Target, a putative transcriptional regulator from Synechococcus: MKLDDLVTFKMLRQKVGISQERLGELLGVTRQTVSEWENGKSMPTLNPVEMQRLCQILNCTLPELVEALENIKRIHRQ

Starting binder, a 118-residue nanobody: QVQLVEYGGGSVQAGGYLRLSCVASGSISSINLMGWYRQAPGKERELVASIIGDIPLNYADSVKGRFTISRDNAKNTVYLQMNSLKPEDTAVYYCAALEKGAYGYKYWGQGTQVTVSS

A model of the two together, with the target as the first chain:
């Protein structure tokens, strides 16, 4: 799979048409925290209930979410 | 296969209200994300509001405080309550749906005309 075919956390958010601010609002985190997840500066550390809610909001499965979060590391690898 | 049918369009005076309905049928068990889009003449189709499960996800800035999206899962129906209508809300309104886990593909209705006269 080519690097430009990788699905990222940002793409999952954009697919459902939700802003960083609105996603943060639904999860009880700041817009900046969501931005840090998207840029690979931090990883979501949500409990299982919150993680299930995140997957529901992003219209994805947990494996898809995990892959999307790992893909930013592959893109940023040095 | 999923079919979406929009109801409730029509003509109203500015300041009026309308309620749109979108009824989903067919292979709907995997449908989770639904929404309303609109397209005015000469403009690109834009998101108006979206809902996943019973959680409203987003509203366009131009409709916040005036429009409300809601869902009746028992009837497989999504609603758009449109209050304080303005001439700039004039457009064809489309219902859209995306399967759970899907990326890139959406089902679309045929659209319903909303016309707001000043």
């Amino acid at each position: 799979m080519k690097l430009d075919d990788l699905v990222t956390f940002k793409m999952l958010r954009q697919k459902v048409g939700i802003s960083q601010e609105r996603l943060g609002e639904l999860l009880g985190v700041t817009r900046q925290t969501v931005s840090e997840w998207e840029n690979g500066k931090s990883m979501p550390t949500l409990n299982p209930v919150e993680m299930q809610r995140l997957c529901q909001i992003l219209n994805c499965t947990l494996p898809e979410l995990v892959e999307a979060l790992e893909n930013i590391k592959r893109i940023h690898r040095q | 296969q999923v079919q979406l049918v929009e109801y409730g369009g029509g003509s109203v005076q500015a300041g009026g209200y309308l309620r749109l309905s979108c009824v989903a049928s067919g292979s709907i068990s995997s449908i989770n994300l639904m929404g309303w889009y609109r397209q005015a003449p000469g403009k690109e189709r834009e998101l108006v509001a979206s809902i996943i499960g019973d959680i409203p996800l987003n509203y366009a800035d131009s409709v916040k405080g005036r429009f409300t999206i809601s869902r009746d899962n028992a009837k497989n129906t999504v609603y758009l309550q449109m209050n304080s209508l303005k001439p700039e809300d004039t457009a064809v309104y489309y219902c859209a749906a995306l399967e759970k886990g899907a990326y890139g593909y959406k089902y679309w209705g045929q659209g319903t005309q909303v016309t707001v006269s000043s």

The site combined target helices, bearing Leu12, Lys15, Val16, Arg22, Leu26, Arg53, Gln56, Ile57 and Glu64, with loop residues including Val7, Gly17, Ile18, Asn59 and Cys60. The binder's CDR2 lay near target Arg22, Leu26 and Ile57, while CDR1 and CDR3 met the patch around target Lys15, Val16 and Asn59. Numbering runs sequentially along each chain and follows no antibody scheme.

All structures and changes in binding were computed, not measured. At each step a script mutated the parent sequence, meaning the best design up to that point, and the variant replaced it only if predicted to be better.

Step 1 was L57W+Y103Q. Binder Leu57 had rested against target Val16 and Ile18, with its backbone hydrogen-bonded to Arg22, and binder Tyr103 had leaned on target Lys15. Introducing the pair lowered the predicted affinity. The variant could not be placed reliably on the target, so its contacts were unknown. Either added bulk at 57 or the missing ring at 103 could have been responsible.

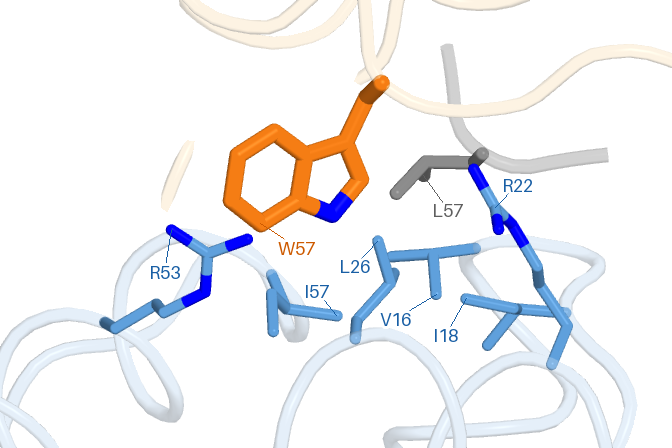
L57W near target Val16, Ile18 and Arg22, with the old side chain gray, the new one orange and target residues blue. Dashes in these pictures mark polar contacts in a single prediction; only those that persist from model to model count as bonds in the text.

Step 2, L98R, replaced a CDR3 leucine that lay against target Lys15. With this mutation, binding was expected to weaken. No dependable model of the complex emerged, but a positive arginine would plausibly be a poor neighbor for lysine, whose hydrocarbon stem suits a leucine.

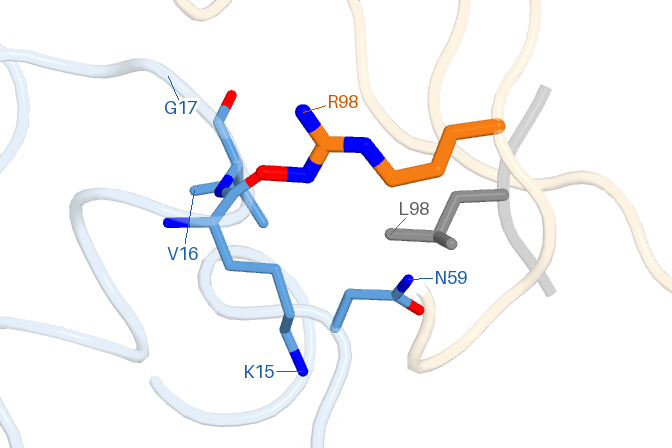
L98R near target Lys15, Val16 and Asn59.

Step 3 was L33A+N58R. Binder Leu33 had touched target Val16, and binder Asn58 had hydrogen-bonded to the backbone of target Gly17. Modelled with the target, the variant seemed a weaker binder, and its placement was uncertain. Alanine may have given up hydrophobic contact, or arginine may have been too long to reproduce the asparagine's bond.

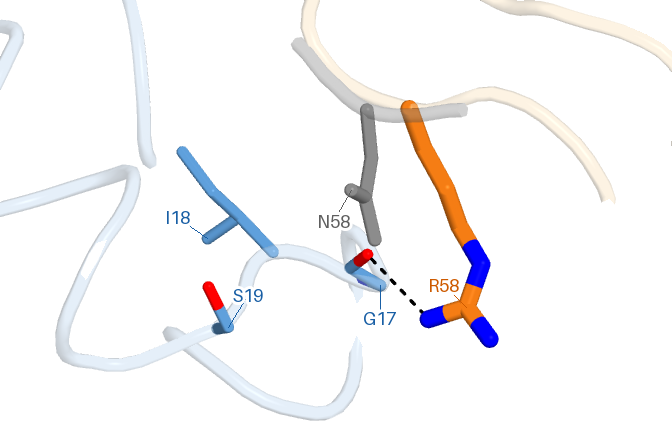
N58R beside target Gly17, Ile18 and Ser19.

Step 4, I52F, changed a CDR2 isoleucine that sat against target Ile57 and Asn59. Introducing phenylalanine reduced the computed affinity. There was no trustworthy arrangement to inspect, though a rigid ring may have needed more room than this spot offered.

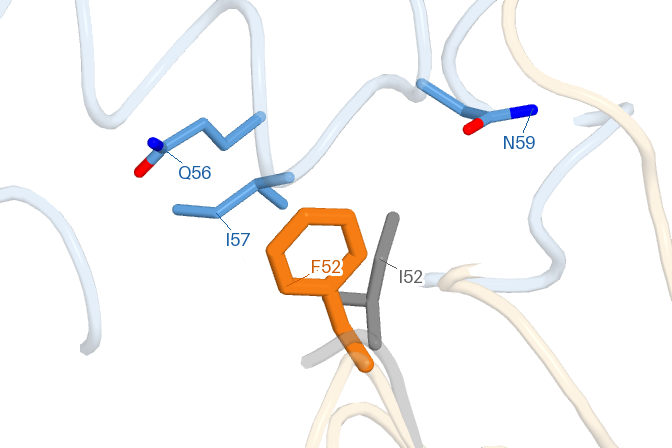
I52F near target Gln56, Ile57 and Asn59.

Step 5, G101N, added a side chain to a CDR3 glycine whose backbone was hydrogen-bonded to that of target Asn59. With asparagine there, binding was predicted to stay about the same, and the parent sequence was kept. Asn101 lost the backbone bond and only grazed target Asn59 and Cys60. The contacts did not explain why that loss was tolerated.

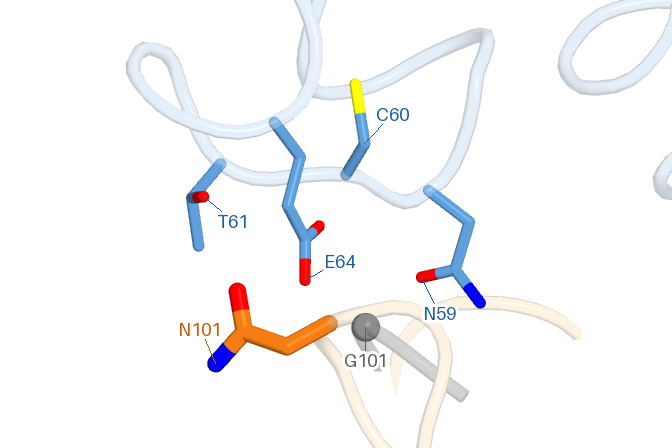
G101N near target Asn59, Cys60, Thr61 and Glu64.

Step 6 was S50G+Y103W. Binder Ser50 had no lasting contact with the target, while Tyr103 lay on target Lys15. The modelled variant seemed no different as a binder and was not kept. Trp103 spread across target Val7, Met11, Leu12 and Lys15, but binder Ile52 lost touch with target Asn59, and binder Gly101 bonded to that residue without the former backbone-to-backbone pairing. Gains and losses may have cancelled.

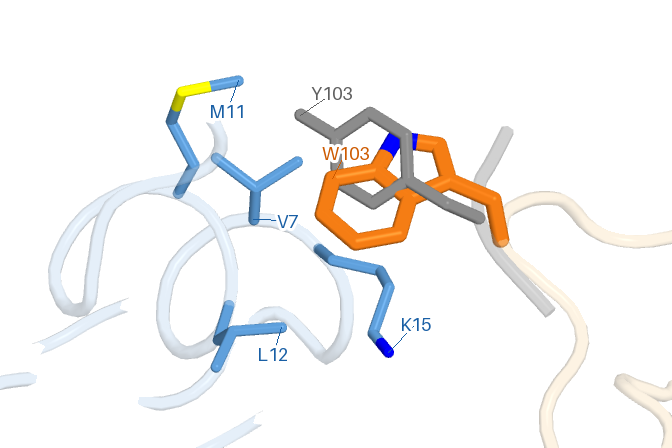
Y103W among target Val7, Met11, Leu12 and Lys15.

Step 7 was I52V+K100Q. Binder Ile52 had contacted target Ile57 and Asn59, while binder Lys100 had only brushed Asn59. Introducing both raised the predicted affinity, and the variant became the parent sequence. Val52 settled against target Gln56, Gln100 lay along target Asn59 and Cys60, and the backbone of binder Gly101 gained a hydrogen bond to target Lys15. A smaller branched residue and a neutral amide may have let the loops seat more closely, though neither mutation was tested alone.

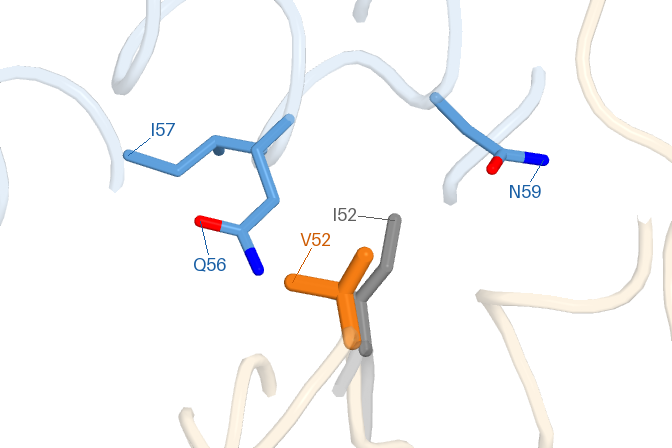
I52V near target Gln56, Ile57 and Asn59.

Step 8, L57F, altered a leucine that now touched target Ile18 and bonded through its backbone to target Arg22. With phenylalanine in its place, binding was expected to weaken. The complex could not be modelled with confidence. As with the earlier tryptophan, an aromatic ring may have fitted poorly and disturbed the backbone bond.

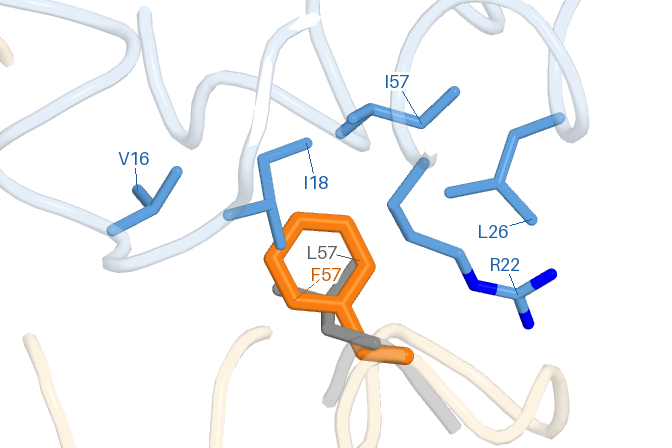
L57F near target Val16, Ile18, Arg22 and Leu26.

Step 9, I55W, exchanged the CDR2 isoleucine that rested on target Leu26. In the model, this variant appeared to bind more weakly and found no convincing position. The aliphatic contact probably depended on shape, which a larger hydrophobic residue need not preserve.

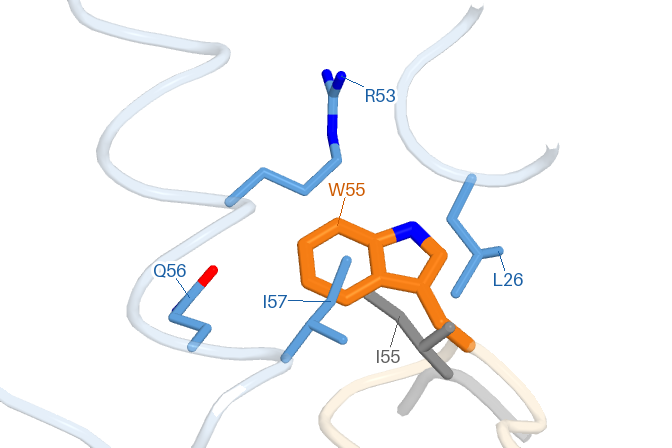
I55W near target Leu26, Arg53, Gln56 and Ile57.

Step 10, A102P, changed a CDR3 alanine that touched target Val7 and made a backbone hydrogen bond to target Glu64. Introducing proline increased the computed affinity, and it joined the parent sequence. Pro102 lay against both residues, although the bond to Glu64 was gone, as was the one from binder Gly101 to target Lys15. Proline has no backbone NH to donate, but it restricts a loop's motion, and that stiffening plus the new packing may have outweighed the losses.

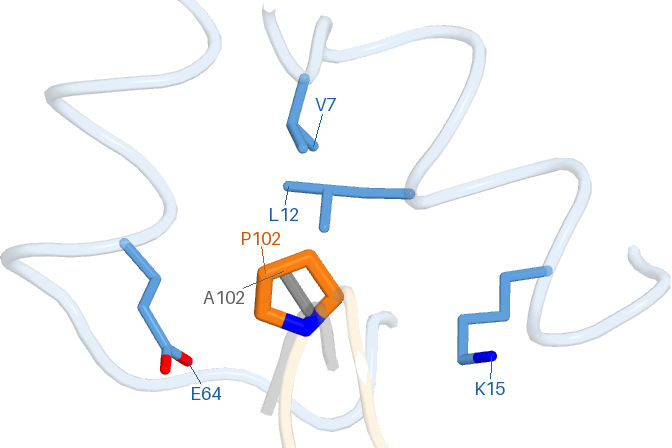
A102P among target Val7, Leu12, Lys15 and Glu64.

Step 11 was N32G+L57W. Binder Asn32 in CDR1 was by then only skimming target Asn59, and binder Leu57 retained its backbone bond to target Arg22. With both mutations, binding was predicted to weaken greatly, and no reliable placement was found. This fitted the earlier trouble with aromatics at 57, although glycine might also have loosened CDR1.

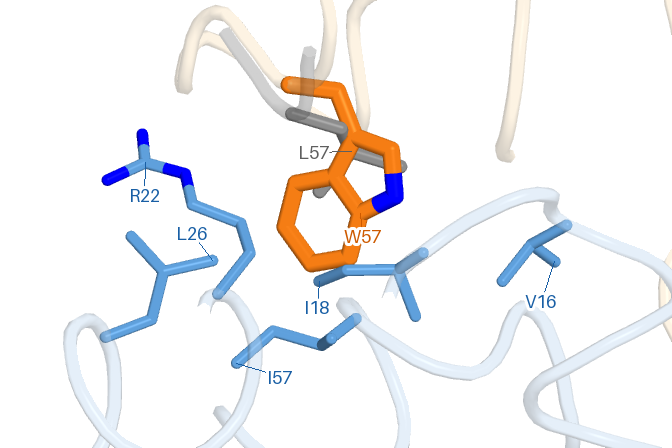
L57W near target Val16, Ile18, Arg22 and Leu26.

Step 12, Y105G, removed a CDR3 ring that had no persistent contact with the target. The modelled variant seemed to bind about as well as the parent sequence, which was retained. Gly105 made no lasting contact either, suggesting that this side chain contributed little to the interface.

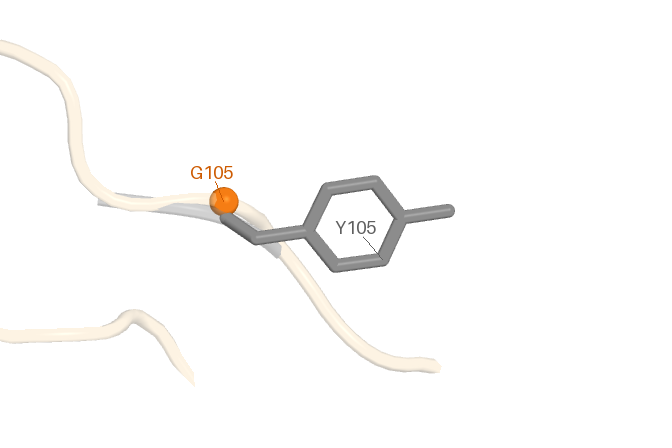
Y105G, with no target residue close enough to be drawn.

Step 13 was P56L+G104T. Both binder residues had made backbone hydrogen bonds, Pro56 to target Arg22 and Gly104 to target Lys15. Introducing the pair lowered the predicted affinity. Leu56 kept its bond, whereas Thr104 merely rested against target Lys15, which bonded to binder Gly101 instead. The altered contact made threonine the likelier cause, perhaps because it cannot adopt all of glycine's backbone angles, but the effects were not separated.

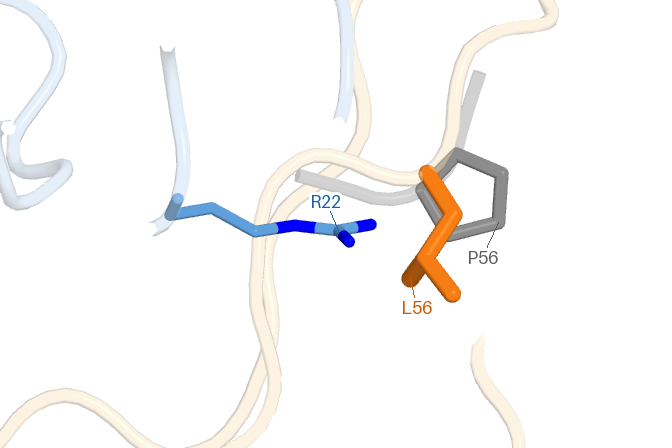
P56L beside target Arg22.

Step 14, G101S, replaced the glycine paired with the backbone of target Asn59. With serine there, binding was expected to weaken. Ser101 kept that pairing and added a backbone bond to target Lys15, and binder Asn32 gained bonds to target Gln56 and Asn59. However, binder Gly104 lost its bond to target Lys15. The added hydrogen bonds apparently did not make up for a shifted CDR3.

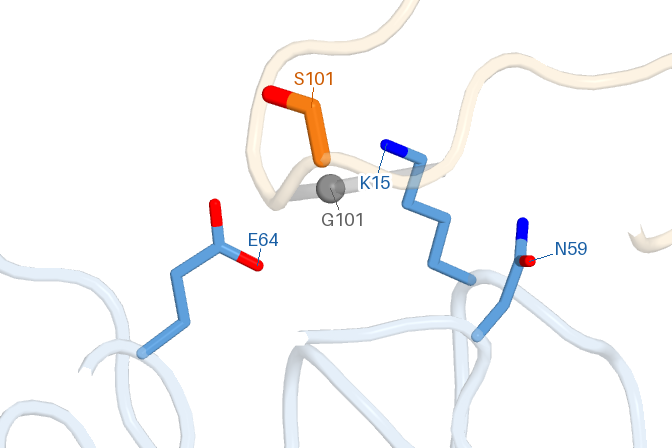
G101S near target Lys15, Asn59 and Glu64.

Step 15, Y103V, changed a tyrosine that now lay on target Val7. Modelled in the complex, the variant seemed a weaker binder. Val103 scarcely reached target Lys15, whose backbone partner in the binder switched from Gly104 to Gly101, and binder Leu98 lost a backbone bond to target Asn59. Since tryptophan had been tolerated here, a large ring may have helped to brace the loop.

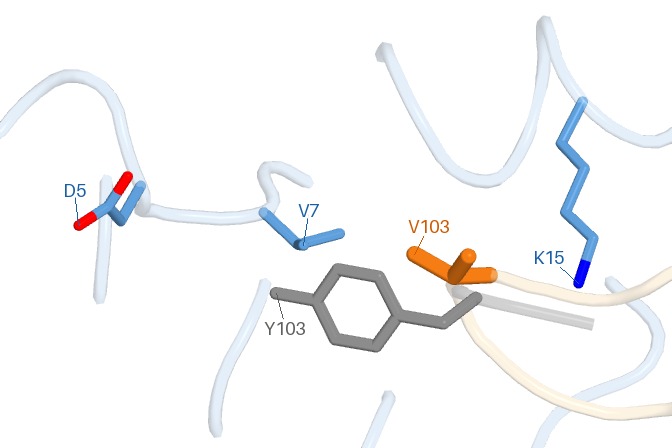
Y103V near target Asp5, Val7 and Lys15.

Step 16, P56I, replaced the CDR2 proline whose backbone bonded to target Arg22. Introducing isoleucine raised the predicted affinity, and it was carried into the parent sequence. Ile56 kept the bond and made no new contact itself, while binder Leu33 gained contact with target Asn59. The benefit may have been indirect, through the shape of CDR2, since the local contacts did not account for it.

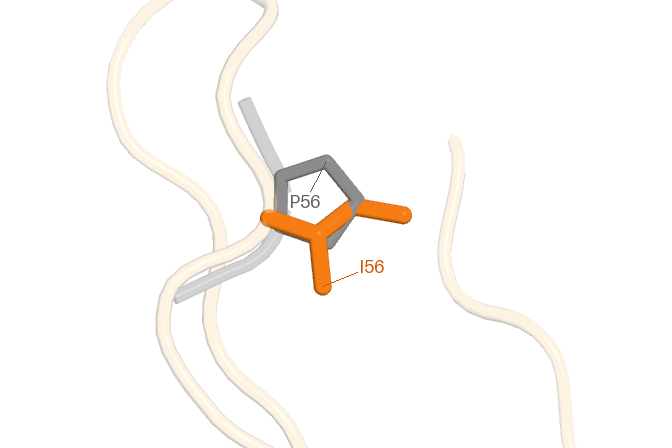
P56I, with no target residue close enough to be drawn.

Step 17 was V52T+G101K. Binder Val52 had sat against target Gln56 and Ile57, and binder Gly101 had paired with the backbone of target Asn59. With these mutations, binding was predicted to weaken sharply. Thr52 stayed on target Ile57 and bonded to the backbone of target Gln56, as did binder Asn32, while binder Gln100 bonded to that of target Cys60. Lys101 traded its pairing for a backbone bond to target Lys15, which binder Gly104 lost. Disruption of CDR3 was a plausible cause, although a cost from the more polar threonine could not be excluded.

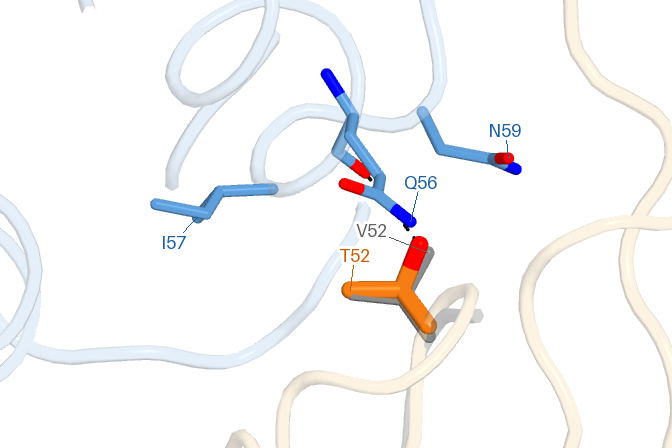
V52T near target Gln56, Ile57 and Asn59.

Step 18, K106R, changed a CDR3 lysine with no stable partner on the target. The modelled variant appeared to bind much as before and was not adopted. Arg106 reached the backbone of target Lys15 with a hydrogen bond, which may have only repaid the cost of immobilizing a long, hydrated side chain.

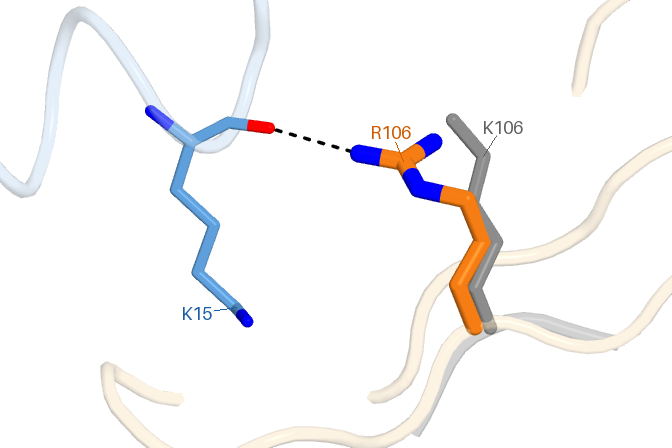
K106R beside target Lys15.

Step 19, G101Y, put a ring on the glycine that paired with the backbone of target Asn59. Introducing tyrosine greatly lowered the computed affinity. Tyr101 kept the pairing and contacted target Val7, Leu12, Cys60 and Glu64. Meanwhile, binder Pro102 came away from target Val7 and Glu64, and binder Leu33 from target Asn59. The ring seemed to have displaced the proline from a surface that it already filled well.

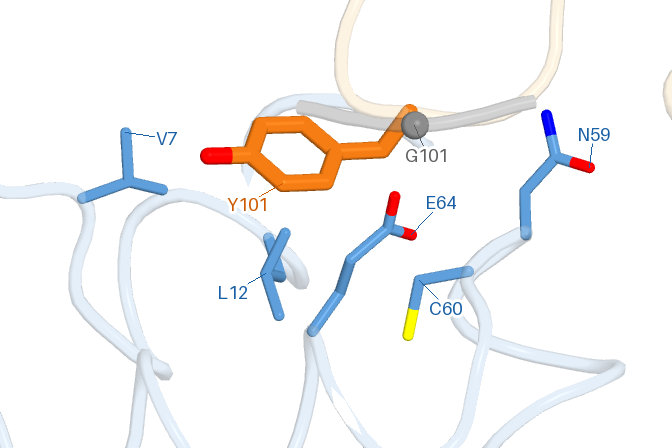
G101Y among target Val7, Leu12, Asn59, Cys60 and Glu64.

The best design overall came from step 16 and carried I52V+P56I+K100Q+A102P. It was predicted to bind far better than the starting nanobody, with moderate confidence in the modelled interface.

Final sequence: QVQLVEYGGGSVQAGGYLRLSCVASGSISSINLMGWYRQAPGKERELVASIVGDIILNYADSVKGRFTISRDNAKNTVYLQMNSLKPEDTAVYYCAALEQGPYGYKYWGQGTQVTVSS

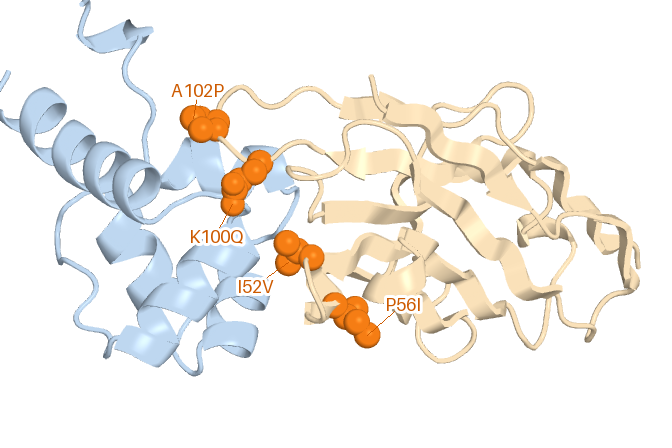
The whole final complex, with the target pale blue, the binder pale orange and side chains that differ from the start as orange spheres.

The predictions favored a binder that met this target with backbone hydrogen bonds, supported by mostly compact side chains. The binder's backbone engaged target Arg22 from positions 56 and 57, target Asn59 from 98, 99 and 101, and target Lys15 from 104. Binder Asn58 added a bond to the backbone of target Gly17.

Around those bonds, the favored binder residues were largely aliphatic: leucine at 33, 57 and 98, isoleucine at 55 and 56, and valine at 52, whose gain was seen only together with glutamine at 100. In CDR3 the models preferred glycine at 101, proline at 102 against target Val7 and Glu64, an aromatic ring at 103 and probably glycine at 104. The mutations tried at 105 and 106 mattered little.

The predictions argued against aromatics at binder positions 52, 55 and 57, arginine at 98 beside target Lys15, and a small residue such as valine at 103. Asparagine was tolerated at 101 in the starting loop, but every replacement tried there with Pro102 present fared worse. Extra contacts brought no predicted gain when they displaced existing ones, particularly the packing of binder Pro102 or the bond from binder Gly104 to target Lys15.